# Sequence changes in a minibinder against a bacterial CheW-like domain-containing protein

The target was a bacterial CheW-like domain-containing protein.

Target sequence: MVEETDTPEGNRETPEEEYATPDLRACTFSVGERVYSVDMEYLRGVAELTEVVPLPLSPAYVEGIAPLRGSAVPVVNLAVLKETPEEKAPERWLIVLEVEREFLGIAVNEMPDLSEDYKGEFIDVPEFFETYRVR

Starting binder sequence: SLKNKKKDIKTKEDVIEALKEFIDDLPKEAAELFIKKLREGITEEEEKKLAELPEETVFDIEAYIYLVNQFLSQKEINDFLDKYLQ

This is the structural model for those sequences.
């Protein structure tokens, strides 16, 4: 029985291997013509925004609440809050932020980007929660 | 559920009426836990009991908590609950 030698040339014997993971500390997203960023520290996740149940008597920047894995997450329209008008896309995303077990979501038209650097206007998430939280 | 509420909610009195209707429709045990949560909070064990309810009911409970807390003071909540339980 003849046995084949398994020494493929496609995998060069170079020792180069990338051990470092990019230090992604910022979540960057667009609303209207402006770019914003938040610390990844406060990013619980990004989810497809499916259903928003309006919350009566709420401020104009609160779209309502959305179901997310057995929780109710308030949805903020940053375009309204920042007075930077934007038409809602037919498919939107929810950037879910968490501070001390409290959640707040920012609705965006396009999936956010993760990056090493903060871009655009920095949003201080704890300060943002204190100002705009839905109790 | 707020999703299916036919009457527009425009005043604090509307919020109280919607809250009453929601509590009336809950199973007795769930209503007792929800009322306790509104008045004083509940334990982690009691939160676990609420979480065993159907997902739509859990969402509605959380939705009504947001609605109530946004527009009613704790005193107004307690006044309503005192009357509801008479």
């Amino acid at each position: 029985m003849v046995e084949e030698t398994d020494t493929p040339e496609g995998n060069r014997e170079t020792p180069e291997e990338e051990y470092a993971t990019p230090d992604l500390r910022a979540c960057t997203f667009s609303v209207g013509e402006r770019v914003y960023s938040v610390d990844m520290e406060y990013l619980r996740g990004v989810a497809e925004l499916t259903e928003v149940v309006p919350l009566p008597l709420s401020p104009a920047y609160v779209e309502g609440i959305a179901p997310l894995r057995g929780s109710a997450v308030p949805v903020v329209n940053l375009a309204v809050l920042k007075e930077t008008p934007e038409e809602k896309a037919p498919e939107r995303w929810l950037i879910v932020l968490e501070v001390e077990r409290e959640f707040l979501g920012i609705a965006v038209n396009e999936m956010p980007d993760l990056s090493e650097d903060y871009k655009g206007e920095f949003i201080d998430v704890p300060e943002f929660f204190e100002t705009y939280r839905v109790r | 559920s707020l999703k299916n509420k036919k009457k527009d909610i425009k005043t604090k009195e509307d919020v109280i009426e919607a809250l009453k209707e929601f509590i009336d429709d809950l199973p007795k045990e769930a209503a007792e836990l929800f009322i306790k949560k509104l008045r004083e909070g509940i334990t982690e064990e009691e939160e676990k009991k609420l979480a065993e309810l159907p997902e739509e009911t859990v969402f509605d409970i959380e939705a009504y908590i947001y609605l109530v807390n946004q527009f009613l003071s704790q005193k107004e909540i307690n006044d309503f609950l005192d009357k509801y339980l008479q």

All structures and outcomes were computed rather than measured, with each change judged by how a structure prediction model rated the interface.

Trial 1. Val15→Tyr, in the binder's second helix, was predicted to weaken binding greatly. Valine had only grazed target Leu57, and with tyrosine the binder could not be placed with confidence. The large ring may not have fitted the space valine occupied. The starting design remained the parent sequence, the one on which the next change was made.

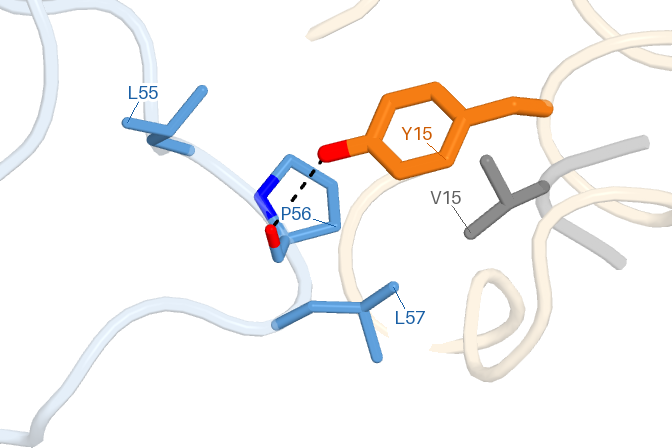
Val15→Tyr beside target Leu55, Pro56 and Leu57, with the old side chain in gray, the new one in orange and target residues in blue. Here and below, any dashes link polar atoms that lie close in one sampled model; the description keeps to bonds found in a majority of the models.

Trial 2. Thr11→Ile made the modelled interaction much weaker and was dropped. This loop threonine had lain at the edge of target Leu57, and the variant had no reliable binding arrangement. So slight a contact does not explain the loss, though the threonine hydroxyl may have helped shape the binder's loop.

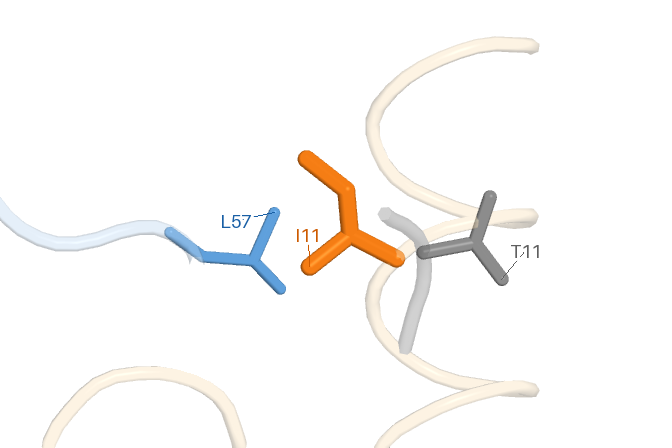
Thr11→Ile near target Leu57, with the variant superimposed on the parent's pose.

Trial 3. Ile65→Met, in the binder's fifth helix, was predicted to be harmless but no help, so the parent sequence stood. Isoleucine had brushed target Arg135, and methionine made no lasting target contact, suggesting that the interface depended little on this side chain.

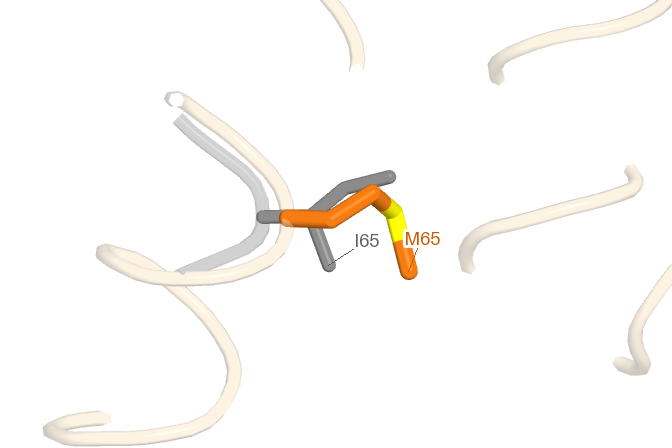
Binder Ile65→Met, with no target residue near enough to be drawn.

Trial 4. Val58→Arg, also in the fifth helix, was predicted to strengthen binding and entered the parent sequence. Whereas valine had hardly reached target Gly70, arginine rested against it and hydrogen-bonded to the backbone of target Arg69. Elsewhere, binder Glu55 gained contact with target Arg69, binder Phe59 formed a backbone-to-backbone hydrogen bond with target Gly70, and binder Tyr66 met target Ile65. A long hydrogen-bond donor probably suited the accessible backbone of this target loop and helped seat the helix.

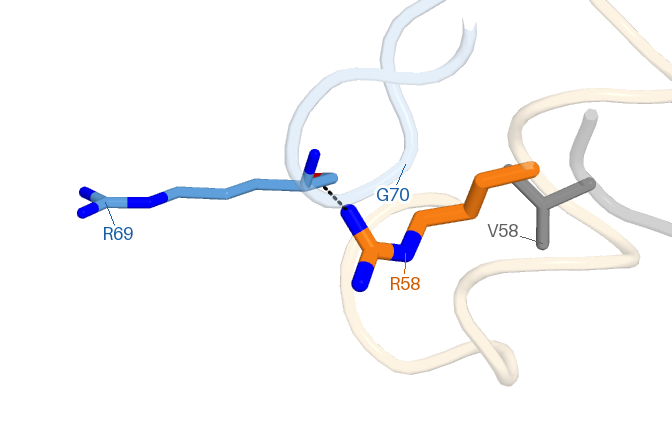
Val58→Arg with target Arg69 and Gly70.

Trial 5. Gln70→Phe was far inferior by the score and was not kept. Glutamine, late in the fifth helix, had lightly touched target Leu55, Pro56, Leu57 and Val134; with phenylalanine, no dependable complex emerged. Although those neighbours are hydrophobic, the site may have lacked room for a rigid ring.

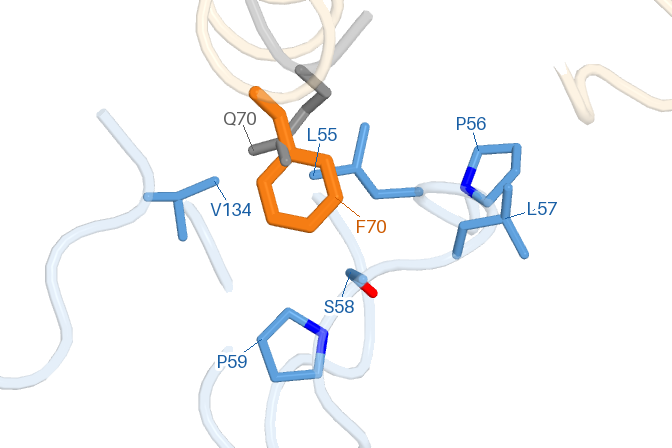
Gln70→Phe among target Leu55, Pro56, Leu57, Ser58, Pro59 and Val134.

Trial 6. With Ser73→Asp, the modelled interaction got stronger, and the change was carried forward. Neither residue at this loop position held a steady contact with the target, so the benefit was probably indirect. Binder Gln70 settled against target Leu57 and hydrogen-bonded to its backbone and to target Ser58. Meanwhile, binder Lys3 and Ile9 lost their packing against target Val53 and Pro56, respectively, and binder Tyr66 lost its hydrogen bond to the backbone of target Ala72. This exchange does not clearly explain the gain.

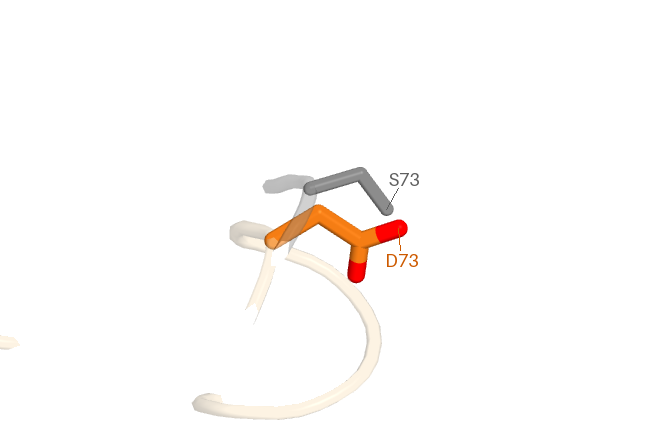
Ser73→Asp, with no target residue close enough to appear.

Trial 7. Ala63→Gly was predicted to diminish binding sharply and was discarded. Alanine had made only glancing contact with target Ile65 and Ala72, yet without it the binder's placement became uncertain. Glycine may have loosened the fifth helix or removed a methyl group that filled a small gap.

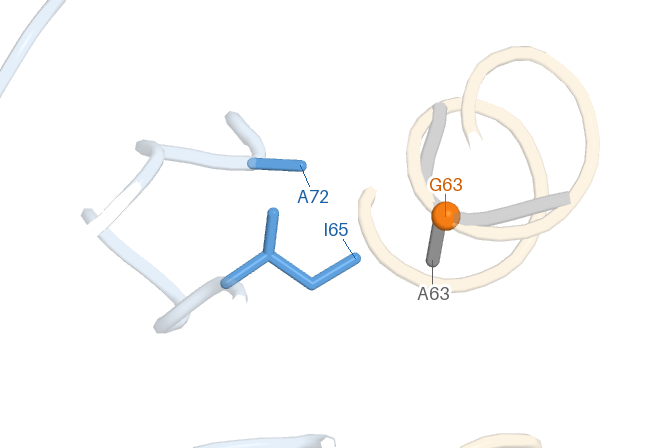
Ala63→Gly near target Ile65 and Ala72, with the variant overlaid on the parent's pose.

Trial 8. Phe71→Val, near the end of the fifth helix, left predicted binding about the same and was not adopted. Phenylalanine had covered target Pro56 and Leu57, while valine reached only Leu57, and binder Gln70 lost its contacts with target Leu57 and Ser58. However, binder Leu2 and Ile9 now lay against target Pro56, and binder Lys3 against target Val53, which may have compensated.

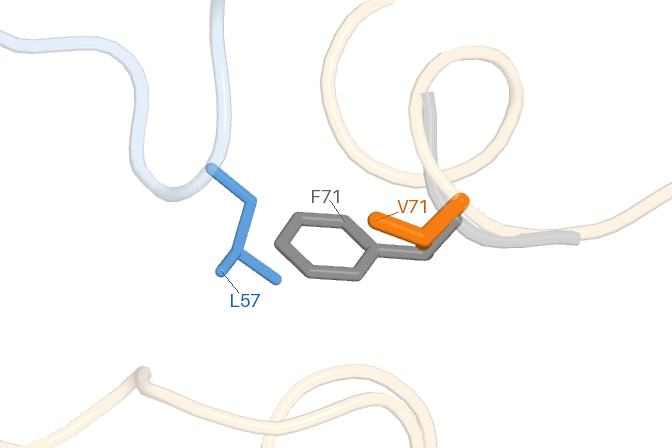
Phe71→Val beside target Leu57, with the parent binder superimposed on the new pose.

Trial 9. Phe59→Lys was predicted to be very harmful and was rejected. From the fifth helix, phenylalanine had nestled among target Val53, Ile65, Ala66, Pro67 and Ala72. Lysine kept contact with target Val53 and formed a salt bridge with target Glu51, but the binder sat in a different pose. The charge pair apparently could not replace an aromatic ring on this hydrophobic patch.

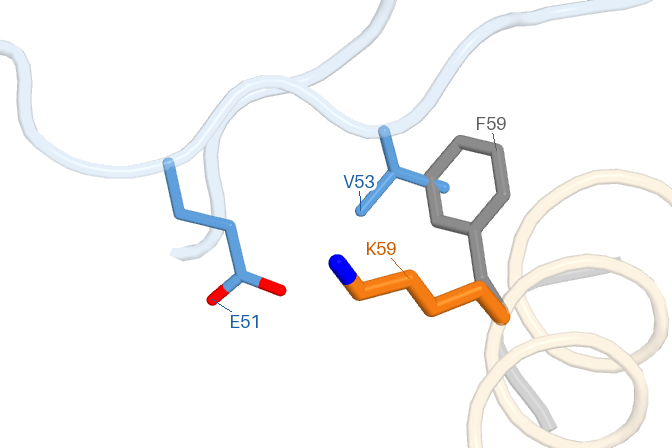
Phe59→Lys with target Glu51 and Val53, the parent binder overlaid on the new pose.

Trial 10. Glu62→Met greatly weakened the modelled interaction, leaving the parent sequence unchanged. This fifth-helix glutamate had leaned on target Ser71 and hydrogen-bonded to the backbone of target Ala72. The variant could not be docked convincingly, plausibly because methionine lacks the carboxylate needed for that polar contact.

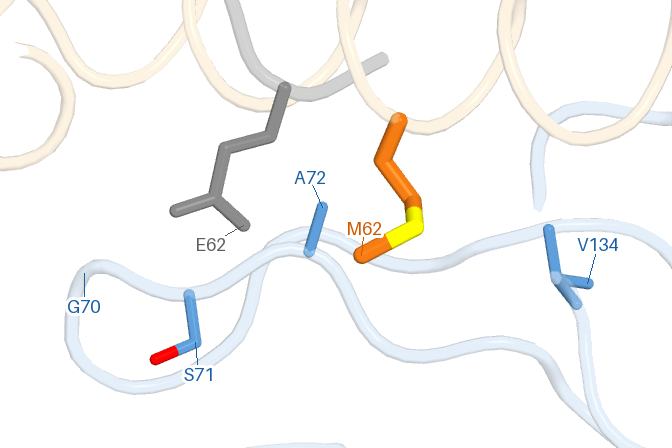
Glu62→Met with target Gly70, Ser71, Ala72 and Val134.

Trial 11. Glu55→Arg was much inferior by the score and was set aside. Glutamate, early in the fifth helix, had rested against target Arg69 and Gly70, whereas arginine left the binding arrangement unresolved. Losing a negative charge beside the target's arginine was a likely cause, perhaps compounded by repulsion.

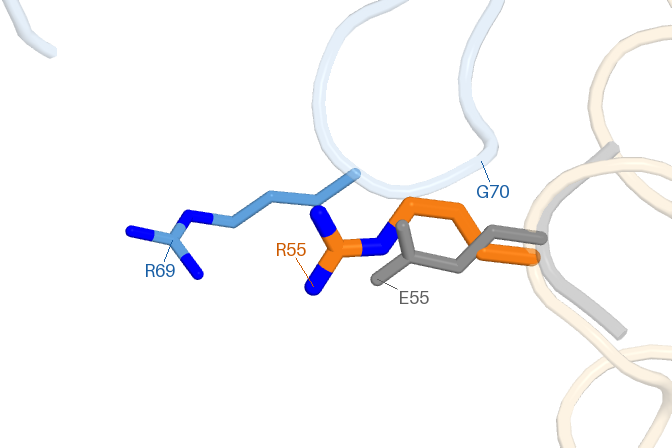
Glu55→Arg near target Arg69 and Gly70, with the variant placed on the parent's pose.

Trial 12. Glu55→Thr was predicted to weaken binding severely and was also dropped. No trustworthy pose remained to replace glutamate's contacts with target Arg69 and Gly70. Because threonine is neutral, repulsion alone could not account for both results; glutamate's own charge or reach probably mattered.

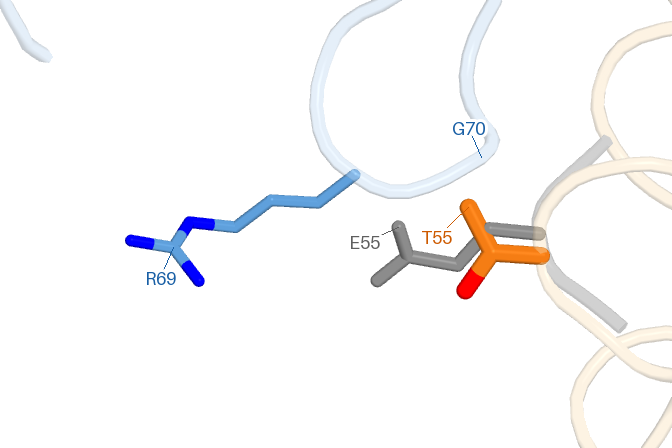
Glu55→Thr near target Arg69 and Gly70, with the variant placed on the parent's pose.

Trial 13. After Ala63→Ile, the modelled interaction got far weaker, so alanine stayed. Its light contact with target Ile65 and Ala72 gave way to an uncertain complex. Together with the glycine result, this suggested a tight space suited to a methyl group. Alanine also favors a helix more than either replacement does.

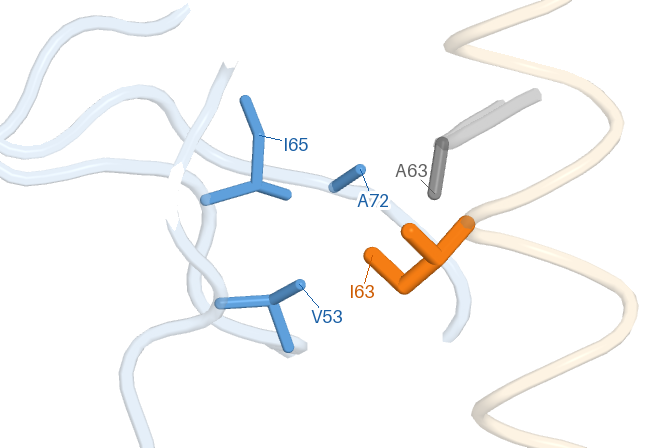
Ala63→Ile with target Val53, Ile65 and Ala72.

Trial 14. Glu44→Lys, in the fourth helix, was neutral by the score and was not carried forward. Glutamate had only skimmed target Arg101, and lysine found no consistent partner on the target. Tolerance of a charge reversal suggested that this pairing contributed little.

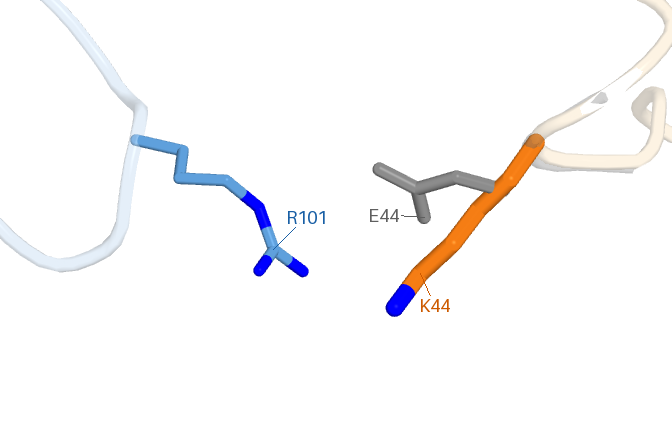
Glu44→Lys with target Arg101.

Trial 15. Phe71→Tyr was predicted to diminish binding, and phenylalanine was retained. Tyrosine stayed against target Leu57 but lost Pro56, and binder Gln70 let go of target Leu57 and Ser58. Binder Lys3 gained contact with target Val53, and binder Asn69 hydrogen-bonded to the backbone of target Arg135. Unlike in the valine variant, no other residue took up target Pro56, which may explain the difference; the added hydroxyl may also have suited this nonpolar surface poorly.

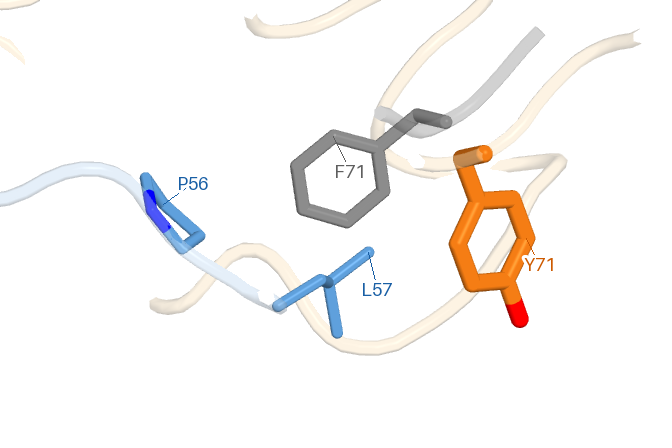
Phe71→Tyr with target Pro56 and Leu57.

Trial 16. Lys6→Phe, in the first helix, was predicted to boost binding and was kept. Lysine had made no stable target contact, whereas phenylalanine lay against target Val53 and Pro54. Binder Lys3 also reached target Pro54, and binder Asn69 hydrogen-bonded to the backbone of target Arg135, although binder Gln70 lost its contacts with target Leu57 and Ser58. The ring probably helped by covering more of the target's hydrophobic surface.

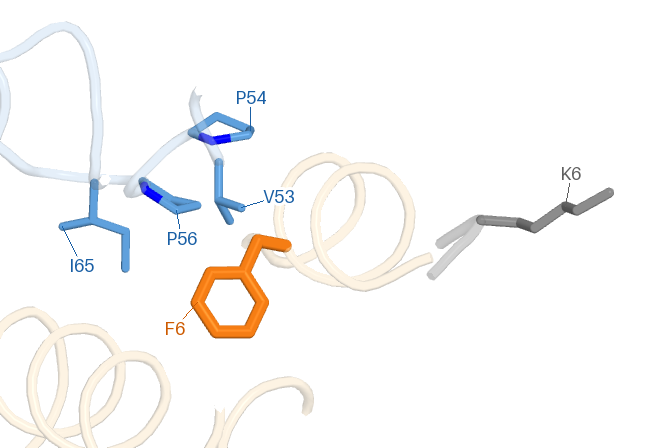
Lys6→Phe with target Val53, Pro54, Pro56 and Ile65, the parent binder superimposed on the new pose.

The best design carried Lys6→Phe + Val58→Arg + Ser73→Asp. It was far superior to the starting design by the score, and its interface was predicted with confidence.

Final binder sequence: SLKNKFKDIKTKEDVIEALKEFIDDLPKEAAELFIKKLREGITEEEEKKLAELPEETRFDIEAYIYLVNQFLDQKEINDFLDKYLQ

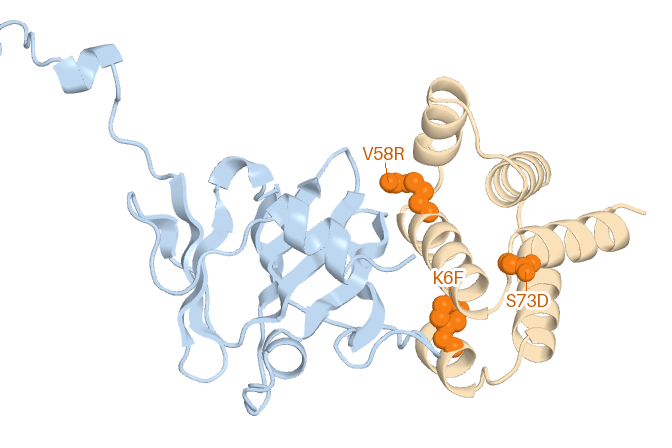
The final complex, with the target in pale blue, the binder in pale orange and the side chains changed from the start as orange spheres.

Overall, the predictions favored a binder whose fifth helix covered the target's hydrophobic surface with large, mostly nonpolar side chains. Binder Phe59 sat among target Val53, Ile65, Ala66, Pro67 and Ala72. Binder Tyr66 spanned target Leu55, Ile65, Ala72, Pro74, Val134 and Arg135, and binder Leu67 met target Leu55 and Pro56, though neither position was varied. Binder position 71, beside target Leu57, accepted phenylalanine or valine better than tyrosine, and binder Phe6 extended the coverage to target Pro54.

Along target Arg69 to Ala72, the predictions favored long, charged binder side chains: glutamate at 55, and arginine at 58 and glutamate at 62 to hydrogen-bond with the target backbone. They also preferred alanine at binder position 63 and, away from direct contact, aspartate at 73. The binder changes they argued against were lysine at 59, replacing Glu55 or Glu62, shrinking or enlarging Ala63, and putting bulkier, hydrophobic or aromatic residues at 11, 15 or 70. A faint contact with the target did not mean that a position was free to change.